Interviewer: An arginine on a loop of our target, an MH1 domain-containing protein, faces a nanobody of 119 residues.

The target sequence is: LRNMSSILPFTPPVVKRLLGWKKSQNGQEEKWCEKAVKSLVKKLKKTGQLDELEKAITTQNCNTKCVTIPRSLDGRLQVSHRKGLPHVIYCRLWRWPDLHSHHELRAIETCEYAFNLKKDEVCVNPYHYQRVETHSVHNKLLQKHTLYCSIFKLGFRVCALIRL

The starting nanobody is: EVQLLESGGGLVQPGGSLRLSCAASGRTFSTYTMAWFRQAPGKERELVSEIDPRGNTDYADSVKGRFTISRDNSKNTLYLQMNSLKPEDTAVYYCNANNPFPPDGGDYWGQGTLVTVSS

Computed backbone of the complex, before any changes:
């Protein structure tokens, strides 16, 4: 433990702030989550998009700009020794820790770099995606919720839960 | 110790069919997205098809309607049914198991099975 304090890596303040918003409560993989956020911050500093990401996360607002990273040939992003789809990784980190695959995500209509558009960059703004369920009874309720978000725009609380 | 082992490759004439299998040993991959990739000589490896833990599938445009991915979690086995094969499908086909998320995450690859479509 003494060795760890003498070699603890510096964590930039913006990385600490963004990690403070993550939805995962499990500390066992905290180091991997830190690497995922560090990797994204490094990429977004190069393109000047970091402020927009922080704005989206802290305001939880879908009326923010796309936040994009280059798309790899297989669409996957490597973080440490794990690979996953970038929008799924960051949506899971900041919105839905139980997210399983990209089939549970639907991009908002204004997202110009949504993953399914297959452009040379991919949007990783978590508030440009909505969670949906496929092939289940719950899809009817979630489809209504998604439709209301498309029609009434704005208001994350309204988008997340419509009382019926 | 984890291994993915592909089988079912071979030489086939255009228009023919093959069924690829990928047996996983050392652990179960029921929570993994399973996928087939292929690499032709001199080209980059490309995604052919994938199937998530709930059975949702994706296909490359070049194989839609001809290839069918499936999985049998009780046998820890992934399949690719390849119909109406074309010379352009000639490649080494790789099995992939991927789950980026803790605690059981990992990215595993097989060694590949060769498919040759030629007269």
């Amino acid at each position: 433990l003494r060795n760890m304090s003498s070699i603890l890596p510096f964590t930039p303040p913006v990385v600490k702030r963004l990690l403070g918003w993550k939805k995962s409560q499990n500390g066992q993989e905290e180091k991997w989550c830190e690497k995922a956020v560090k990797s994204l911050v490094k990429k977004l500093k190069k393109t000047g998009q970091l402020d927009e990401l922080e704005k989206a996360i802290t305001t939880q607002n879908c009326n923010t700009k796309c936040v994009t990273i280059p798309r790899s040939l297989d669409g996957r992003l490597q973080v440490s020794h794990r690979k996953g789809l970038p929008h799924v990784i960051y949506c899971r980190l900041w919105r839905w820790p139980d997210l399983h695959s990209h089939h549970e995500l639907r991009a908002i209509e204004t997202c110009e770099y949504a993953f399914n558009l297959k452009k040379d960059e991919v949007c990783v703004n978590p508030y440009h995606y909505q969670r949906v369920e496929t092939h289940s009874v719950h899809n009817k309720l979630l489809q209504k919720h998604t439709l209301y978000c498309s029609i009434f725009k704005l208001g994350f609380r309204v988008c997340a839960l419509i009382r019926l | 110790e984890v291994q993915l082992l592909e089988s079912g490759g071979g030489l086939v004439q255009p228009g023919g069919s093959l069924r690829l299998s990928c047996a996983a040993s050392g652990r179960t991959f029921s929570t993994y997205t399973m996928a087939w990739f292929r690499q032709a000589p001199g080209k980059e490896r490309e995604l052919v098809s994938e199937i998530d833990p709930r059975g949702n599938t994706d296909y490359a445009d070049s194989v839609k309607g001809r290839f069918t991915i499936s999985r049998d979690n009780s046998k820890n086995t992934l399949y690719l049914q390849m119909n109406s094969l074309k010379p352009e499908d000639t490649a080494v086909y790789y099995c992939n198991a991927n789950n980026p998320f803790p605690p059981d995450g990992g990215d595993y690859w097989g060694q590949g099975t060769l498919v040759t479509v030629s007269s």

How do they meet?

Designer: That arginine is the target's Arg76, numbering sequentially along each chain rather than by an antibody scheme. The nanobody's Phe37, Glu50, Asn96 and Asn98 gather around it. One binding loop, CDR2, lies along a histidine-rich stretch of the target, while another, CDR3, reaches a strand and a helix. All these structures and effects on binding are computed predictions, not laboratory measurements.

Interviewer: What happens when the nanobody's CDR3 takes the substitution Phe101 to Thr?

Designer: The mutant is expected to be a far weaker binder, so the starting design stays. Phenylalanine rests against the target's helical Val88, Ile89 and Arg92, whereas with threonine no reliable complex emerges. A small, polar side chain probably cannot cover that largely greasy surface.

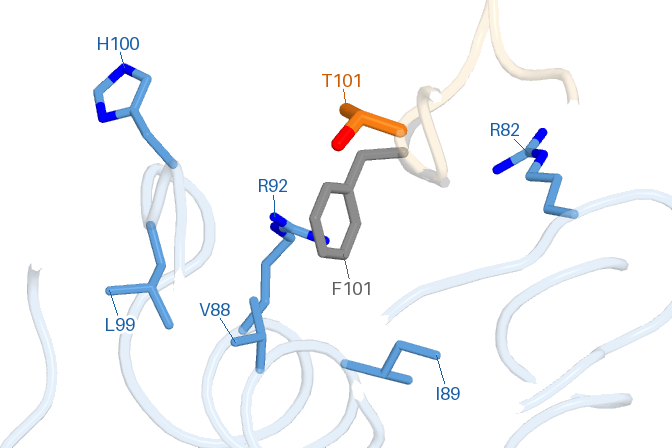
Phe101 to Thr near Val88, Ile89 and Arg92, with the old side chain gray, the new one orange and target residues blue. Each close-up shows one of several predicted models, with close polar atoms joined by dashes; some don't hold up in repeat predictions, and the text doesn't count them.

Interviewer: What about Arg54 to Tyr in CDR2, with Pro102 to Ser and Pro103 to Arg in CDR3?

Designer: This is expected to be a stronger binder and becomes the best design so far. Arg54 only grazes the target's His100 and Glu104, while tyrosine settles against His100, plausibly because its ring offers a broader surface. Positions 102 and 103 brush the target's Glu29 and Arg82 before and after, with Arg103 also skimming Gln28. No single substitution can take the credit.

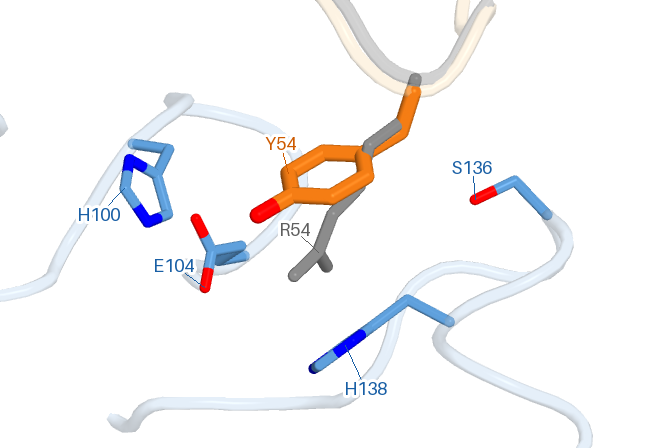
Arg54 to Tyr beside the target's His100 and Glu104.

Interviewer: And taking Ser102 back to Pro in that design?

Designer: A much weaker binder is expected, so serine stays. It hardly meets the target's Glu29 and Arg82, yet proline leaves the nanobody's placement uncertain. The contacts don't explain this. Since the starting design accommodates Pro102, its rigidity may be costly only in certain surroundings, such as beside Arg103.

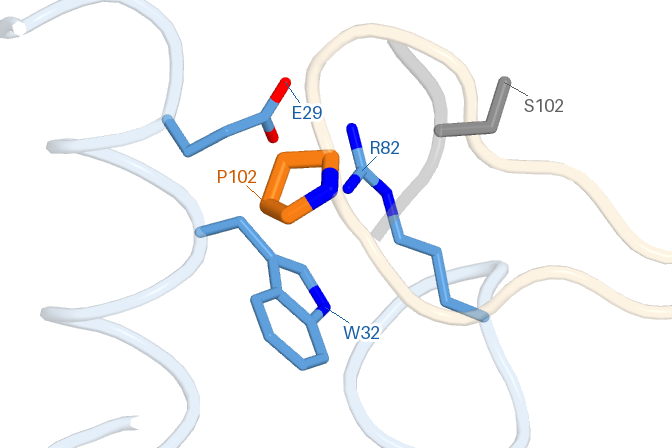
Ser102 to Pro, overlaid on the earlier pose, near the target's Glu29, Trp32 and Arg82.

Interviewer: How does Asp107 to Gln, further along CDR3, fare?

Designer: It is expected to be a far weaker binder and is dropped. In the best design so far, Asp107 forms a salt bridge with the target's Arg76. The mutant finds no convincing fit, probably because glutamine can hydrogen-bond but lacks the negative charge.

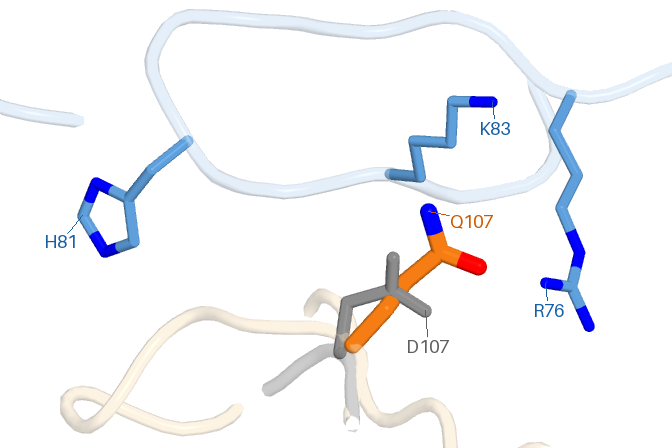
Asp107 to Gln, overlaid on the earlier pose, near the target's Arg76, His81 and Lys83.

Interviewer: Suppose Asn56 to Glu and Asp58 to Gly in CDR2 accompany Phe101 to Asp.

Designer: That combination is set aside, as it is expected to be a much weaker binder. Beforehand, Asn56 leans on the target's His103, Asp58 hydrogen-bonds to His102 and His103, and Phe101 covers its helical patch, now including Trp32. Afterwards, no arrangement is dependable. A charge on that greasy patch looks unfavorable, but the blame cannot be divided.

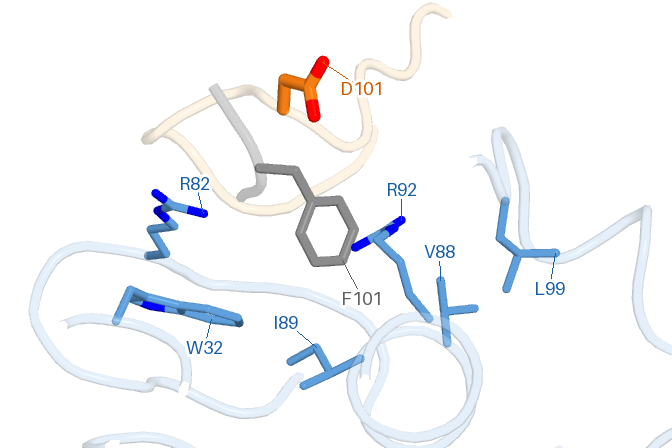
Phe101 to Asp among the target's Trp32, Val88, Ile89 and Arg92.

Interviewer: What of Asn98 to Ser, Phe101 to His and Arg103 to Thr, all in CDR3?

Designer: A far weaker binder is expected, and none is kept. Asn98 lies against the target's Arg76 and hydrogen-bonds to the Lys83 backbone, Phe101 covers its patch, and Arg103 makes only glancing contact. The mutant has no clear position. Serine may be too short and histidine too polar, though neither is isolated here.

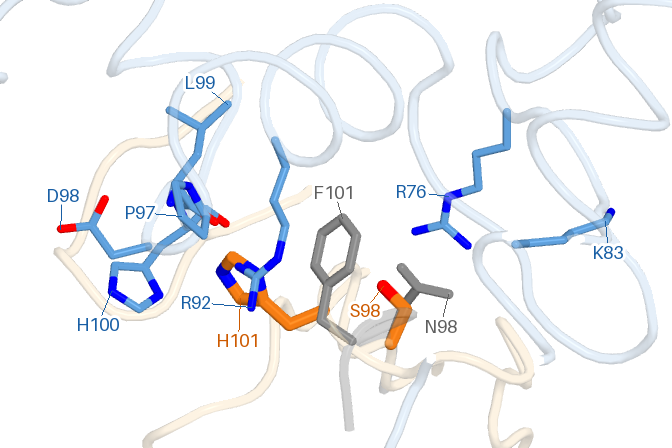
Phe101 to His and Asn98 to Ser, overlaid on the earlier pose, near the target's Arg76, Lys83 and Arg92.

Interviewer: And Tyr54 to Asn, Thr57 to Asn and Asp107 to Ser together?

Designer: This mutant, too, is expected to be a much weaker binder and is discarded. It gives up the ring against the target's His100, a CDR2 threonine that skims His103, and the charge paired with Arg76. With no trustworthy complex afterwards, any of these could contribute.

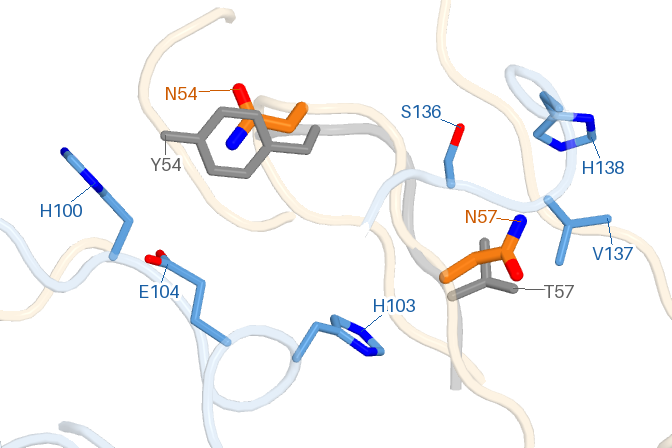
Tyr54 to Asn and Thr57 to Asn near the target's His100, His103 and Glu104.

Interviewer: How about Tyr54 to Leu and Thr57 to Lys, plus Asn96 to Thr in CDR3?

Designer: The expectation is a far weaker binder, so nothing carries forward. Leu54 still meets the target's His100 and adds Glu104, and Lys57 grazes His103 as threonine does. However, Thr96 loses asparagine's hydrogen bond to Arg76. The nanobody's Phe37 also leaves Asp74 and Arg76, and its Glu50 loses a salt bridge to that arginine. Disruption around Arg76 is a plausible cause.

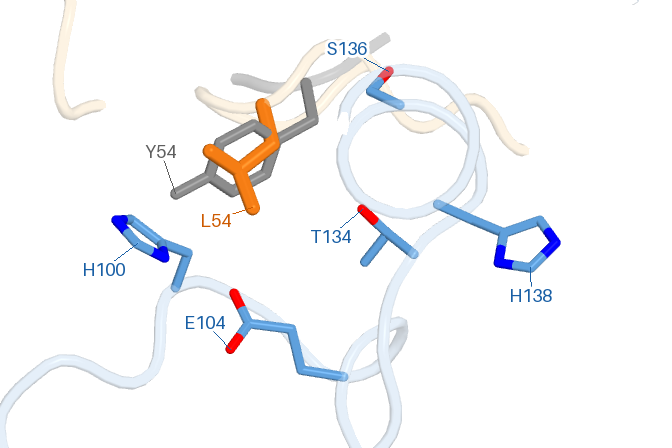
Tyr54 to Leu beside the target's His100, Glu104 and Thr134.

Interviewer: What does Asp104 to Gly do in CDR3?

Designer: It is expected to be about as strong a binder and is not adopted. Aspartate has no lasting contact, and glycine merely brushes the target's Glu29 and Arg82. The salt bridge from the nanobody's Glu50 to Arg76 disappears without evident cost.

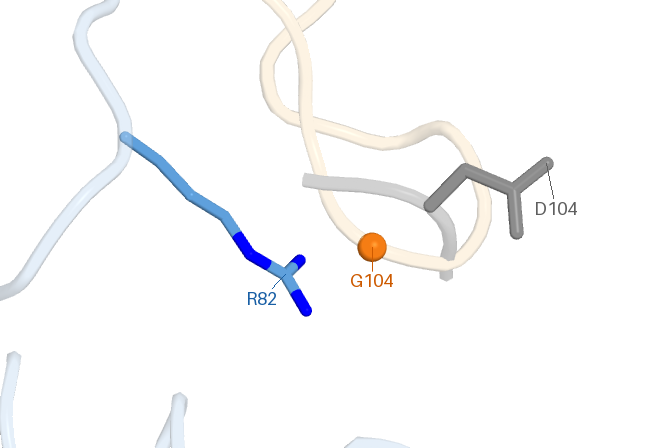
Asp104 to Gly near the target's Arg82.

Interviewer: And Phe101 to Ile?

Designer: Phenylalanine stays, because the mutant is expected to be a much weaker binder. Packing against the target's Trp32, Val88, Ile89 and Arg92 gives way to an uncertain placement. Isoleucine is hydrophobic too, so the patch seems to need the ring's size or flatness as well.

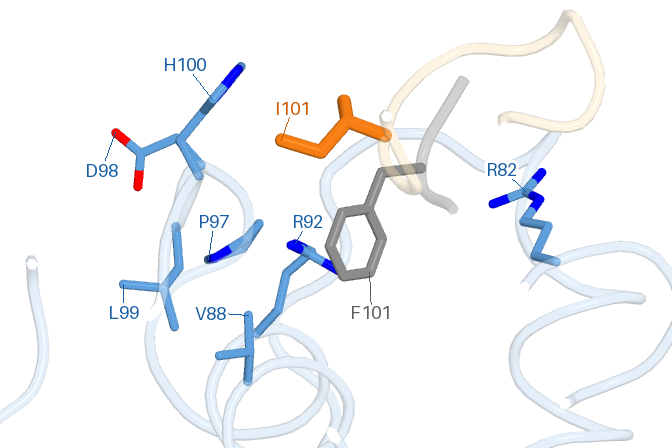
Phe101 to Ile near the target's Arg82, Val88 and Arg92.

Interviewer: What happens with Asp107 to Ser alone?

Designer: Even alone, it is expected to give a far weaker binder and is rejected. Without the salt bridge to the target's Arg76, no reliable complex forms. Both a shorter and a longer neutral residue fare badly here, which points to charge.

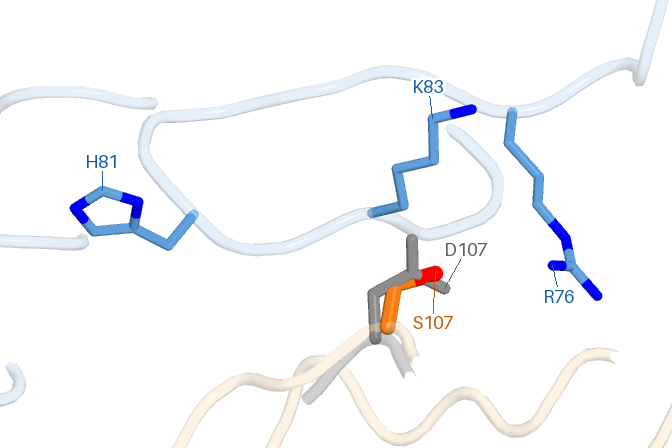
Asp107 to Ser near the target's Arg76, His81 and Lys83.

Interviewer: Then Asn96 to Val?

Designer: A much weaker binder is expected, and asparagine remains. Valine's side chain cannot reproduce the hydrogen bond to the target's Arg76, and the mutant has no settled fit. This suggests that Thr96 may have contributed to the earlier loss.

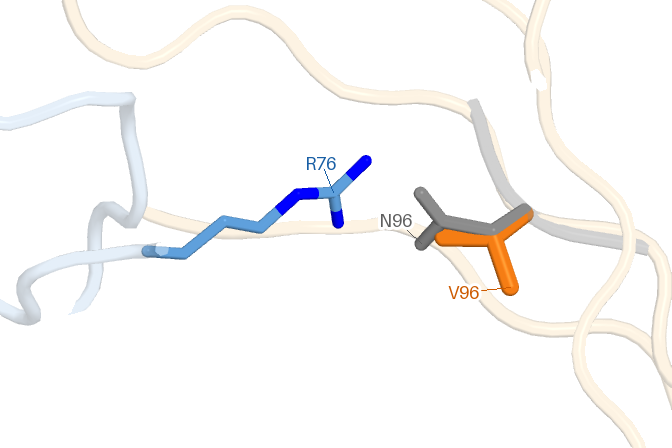
Asn96 to Val, overlaid on the earlier pose, beside the target's Arg76.

Interviewer: What about Glu50 to Ile in CDR2?

Designer: It is expected to be a far weaker binder and goes no further. Glutamate pairs with the target's Arg76, while isoleucine leaves the complex ill-defined. Yet the Gly104 mutant loses that bridge harmlessly, so the trouble may be a branched, greasy group in polar surroundings.

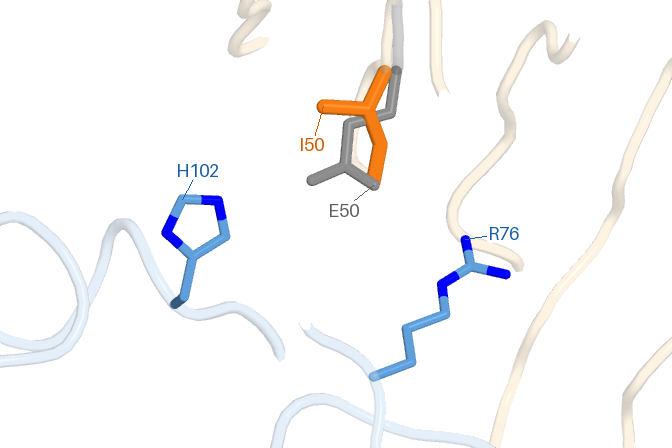
Glu50 to Ile, overlaid on the earlier pose, near the target's Arg76 and His102.

Interviewer: Take Ala35 to Val in CDR1, with Phe101 to Arg and Asp107 to Lys.

Designer: Together they are expected to make a much weaker binder, and all are dropped. Ala35 only skims the target's Arg76, but the other substitutions replace the ring beside Arg92 and the acid beside Arg76 with positive charges. No credible placement results. Repulsion is plausible, and valine's own effect is unknown.

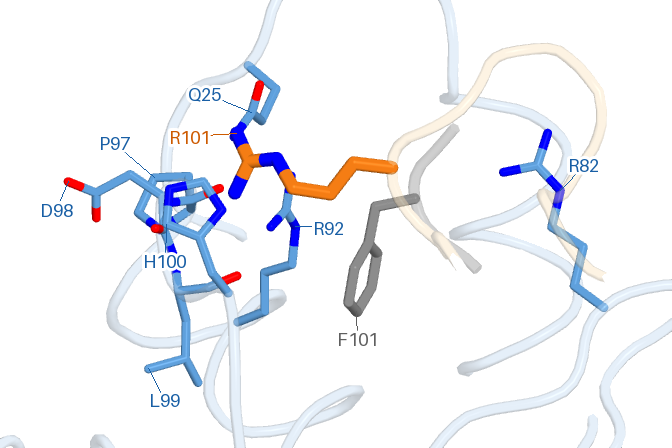
Phe101 to Arg, overlaid on the earlier pose, near the target's Arg82 and Arg92.

Interviewer: And returning Arg103 to Pro?

Designer: The mutant is expected to be a stronger binder, making it the best design so far. Arginine brushes the target's Gln28, Glu29 and Arg82, whereas proline's backbone hydrogen-bonds to Arg82. Proline may steady the loop, or removing a positive charge near Arg82 may help. The nanobody's Glu50 again loses its salt bridge.

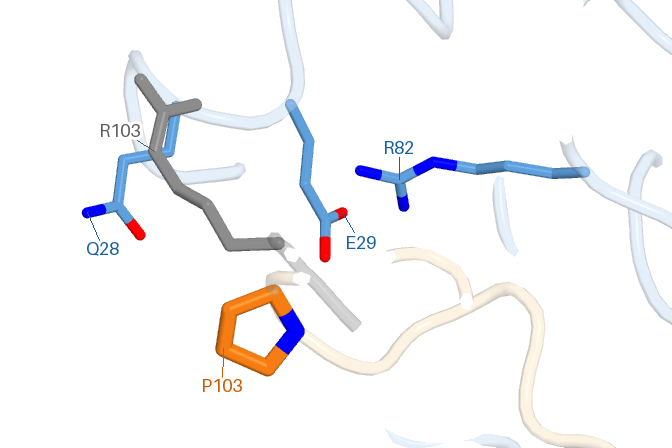
Arg103 to Pro near the target's Gln28, Glu29 and Arg82.

Interviewer: How does Asp58 to Leu compare with that?

Designer: It is expected to be a far weaker binder, so aspartate is retained. Its hydrogen bonds to the target's His102 and His103 give way to an unresolved fit. Leucine has a similar outline, which suggests that the polar tip matters.

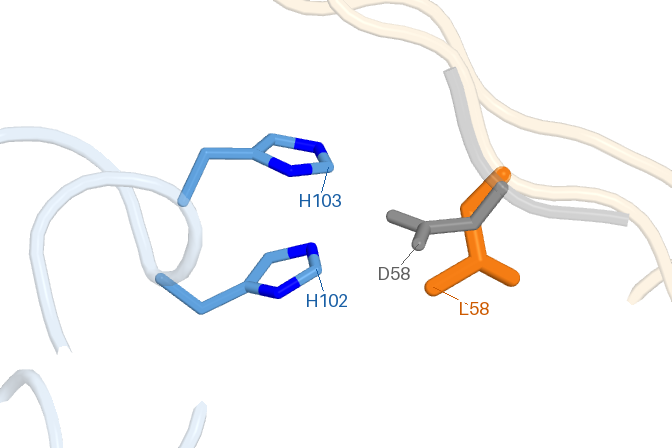
Asp58 to Leu beside the target's His102 and His103.

Interviewer: What comes of Pro53 to Arg in CDR2?

Designer: A stronger binder is expected, and this is now the best design so far. Proline makes no consistent contact, but arginine lies against the target's His100 and hydrogen-bonds to it. Its length and polar end probably allow both.

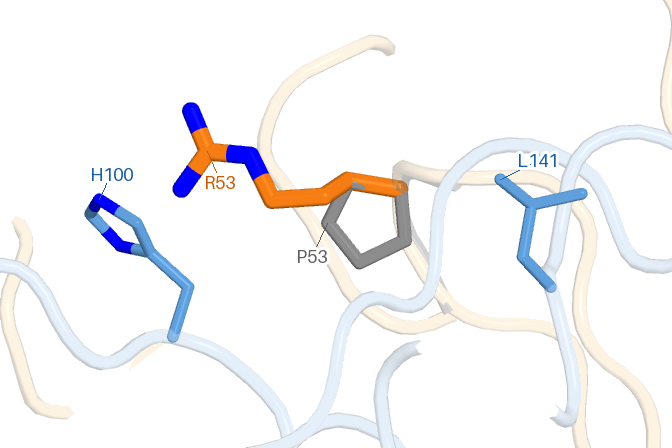
Pro53 to Arg near the target's His100 and Leu141.

Interviewer: And Pro103 to Gln?

Designer: That is expected to be a comparable binder, so proline stays. The backbone hydrogen bond to the target's Arg82 becomes light contact with Gln28 and Arg82. That bond therefore seems dispensable, and the earlier gain may owe more to removing arginine.

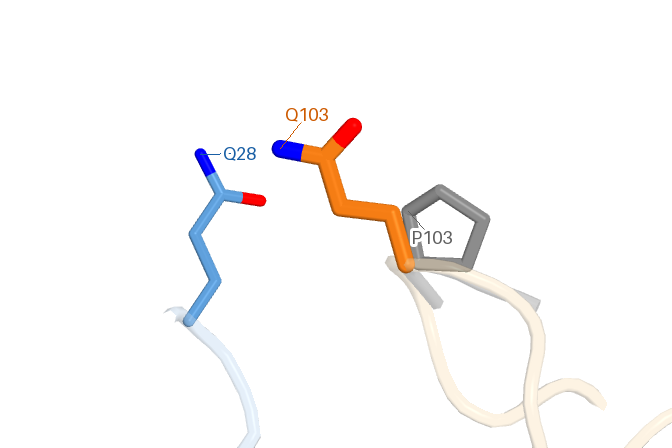
Pro103 to Gln beside the target's Gln28.

Interviewer: Which design comes out best overall?

Designer: The one carrying Pro53 to Arg, Arg54 to Tyr and Pro102 to Ser. It is expected to be a far stronger binder than the start, and its interface is confidently predicted. Here Tyr54 rests against the target's Ser101, Glu104 and Thr134.

Its sequence is: EVQLLESGGGLVQPGGSLRLSCAASGRTFSTYTMAWFRQAPGKERELVSEIDRYGNTDYADSVKGRFTISRDNSKNTLYLQMNSLKPEDTAVYYCNANNPFSPDGGDYWGQGTLVTVSS

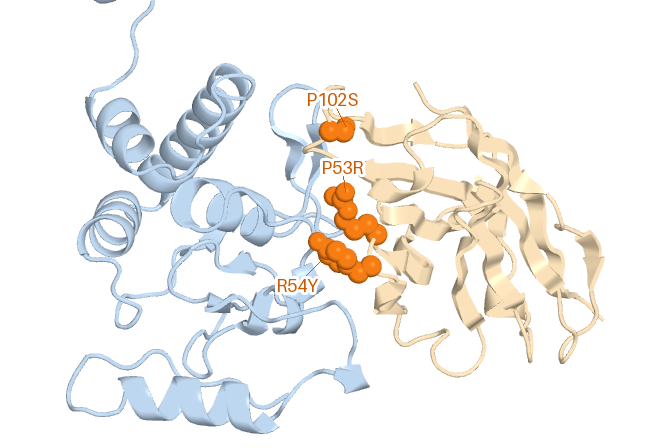
The final complex, with the target pale blue, the nanobody pale orange and side chains that differ from the start as orange spheres.

Interviewer: So what does this target want from a binder?

Designer: The predictions favor a large nonpolar ring at nanobody position 101, against the target's Trp32, Val88, Ile89 and Arg92. Around the target's Arg76, they favor an acid at 107, asparagine at 96 and glutamate over isoleucine at 50. Along the target's histidine-rich stretch, they favor hydrogen-bonding Asp58 and Arg53, with Tyr54 alongside, though its benefit is never isolated. Nanobody positions 103 and 104 allow some variation. The predictions argue against shrinking or charging position 101, neutralizing 107, putting greasy side chains at 50, 58 or 96, and placing arginine at 103, especially after proline at 102.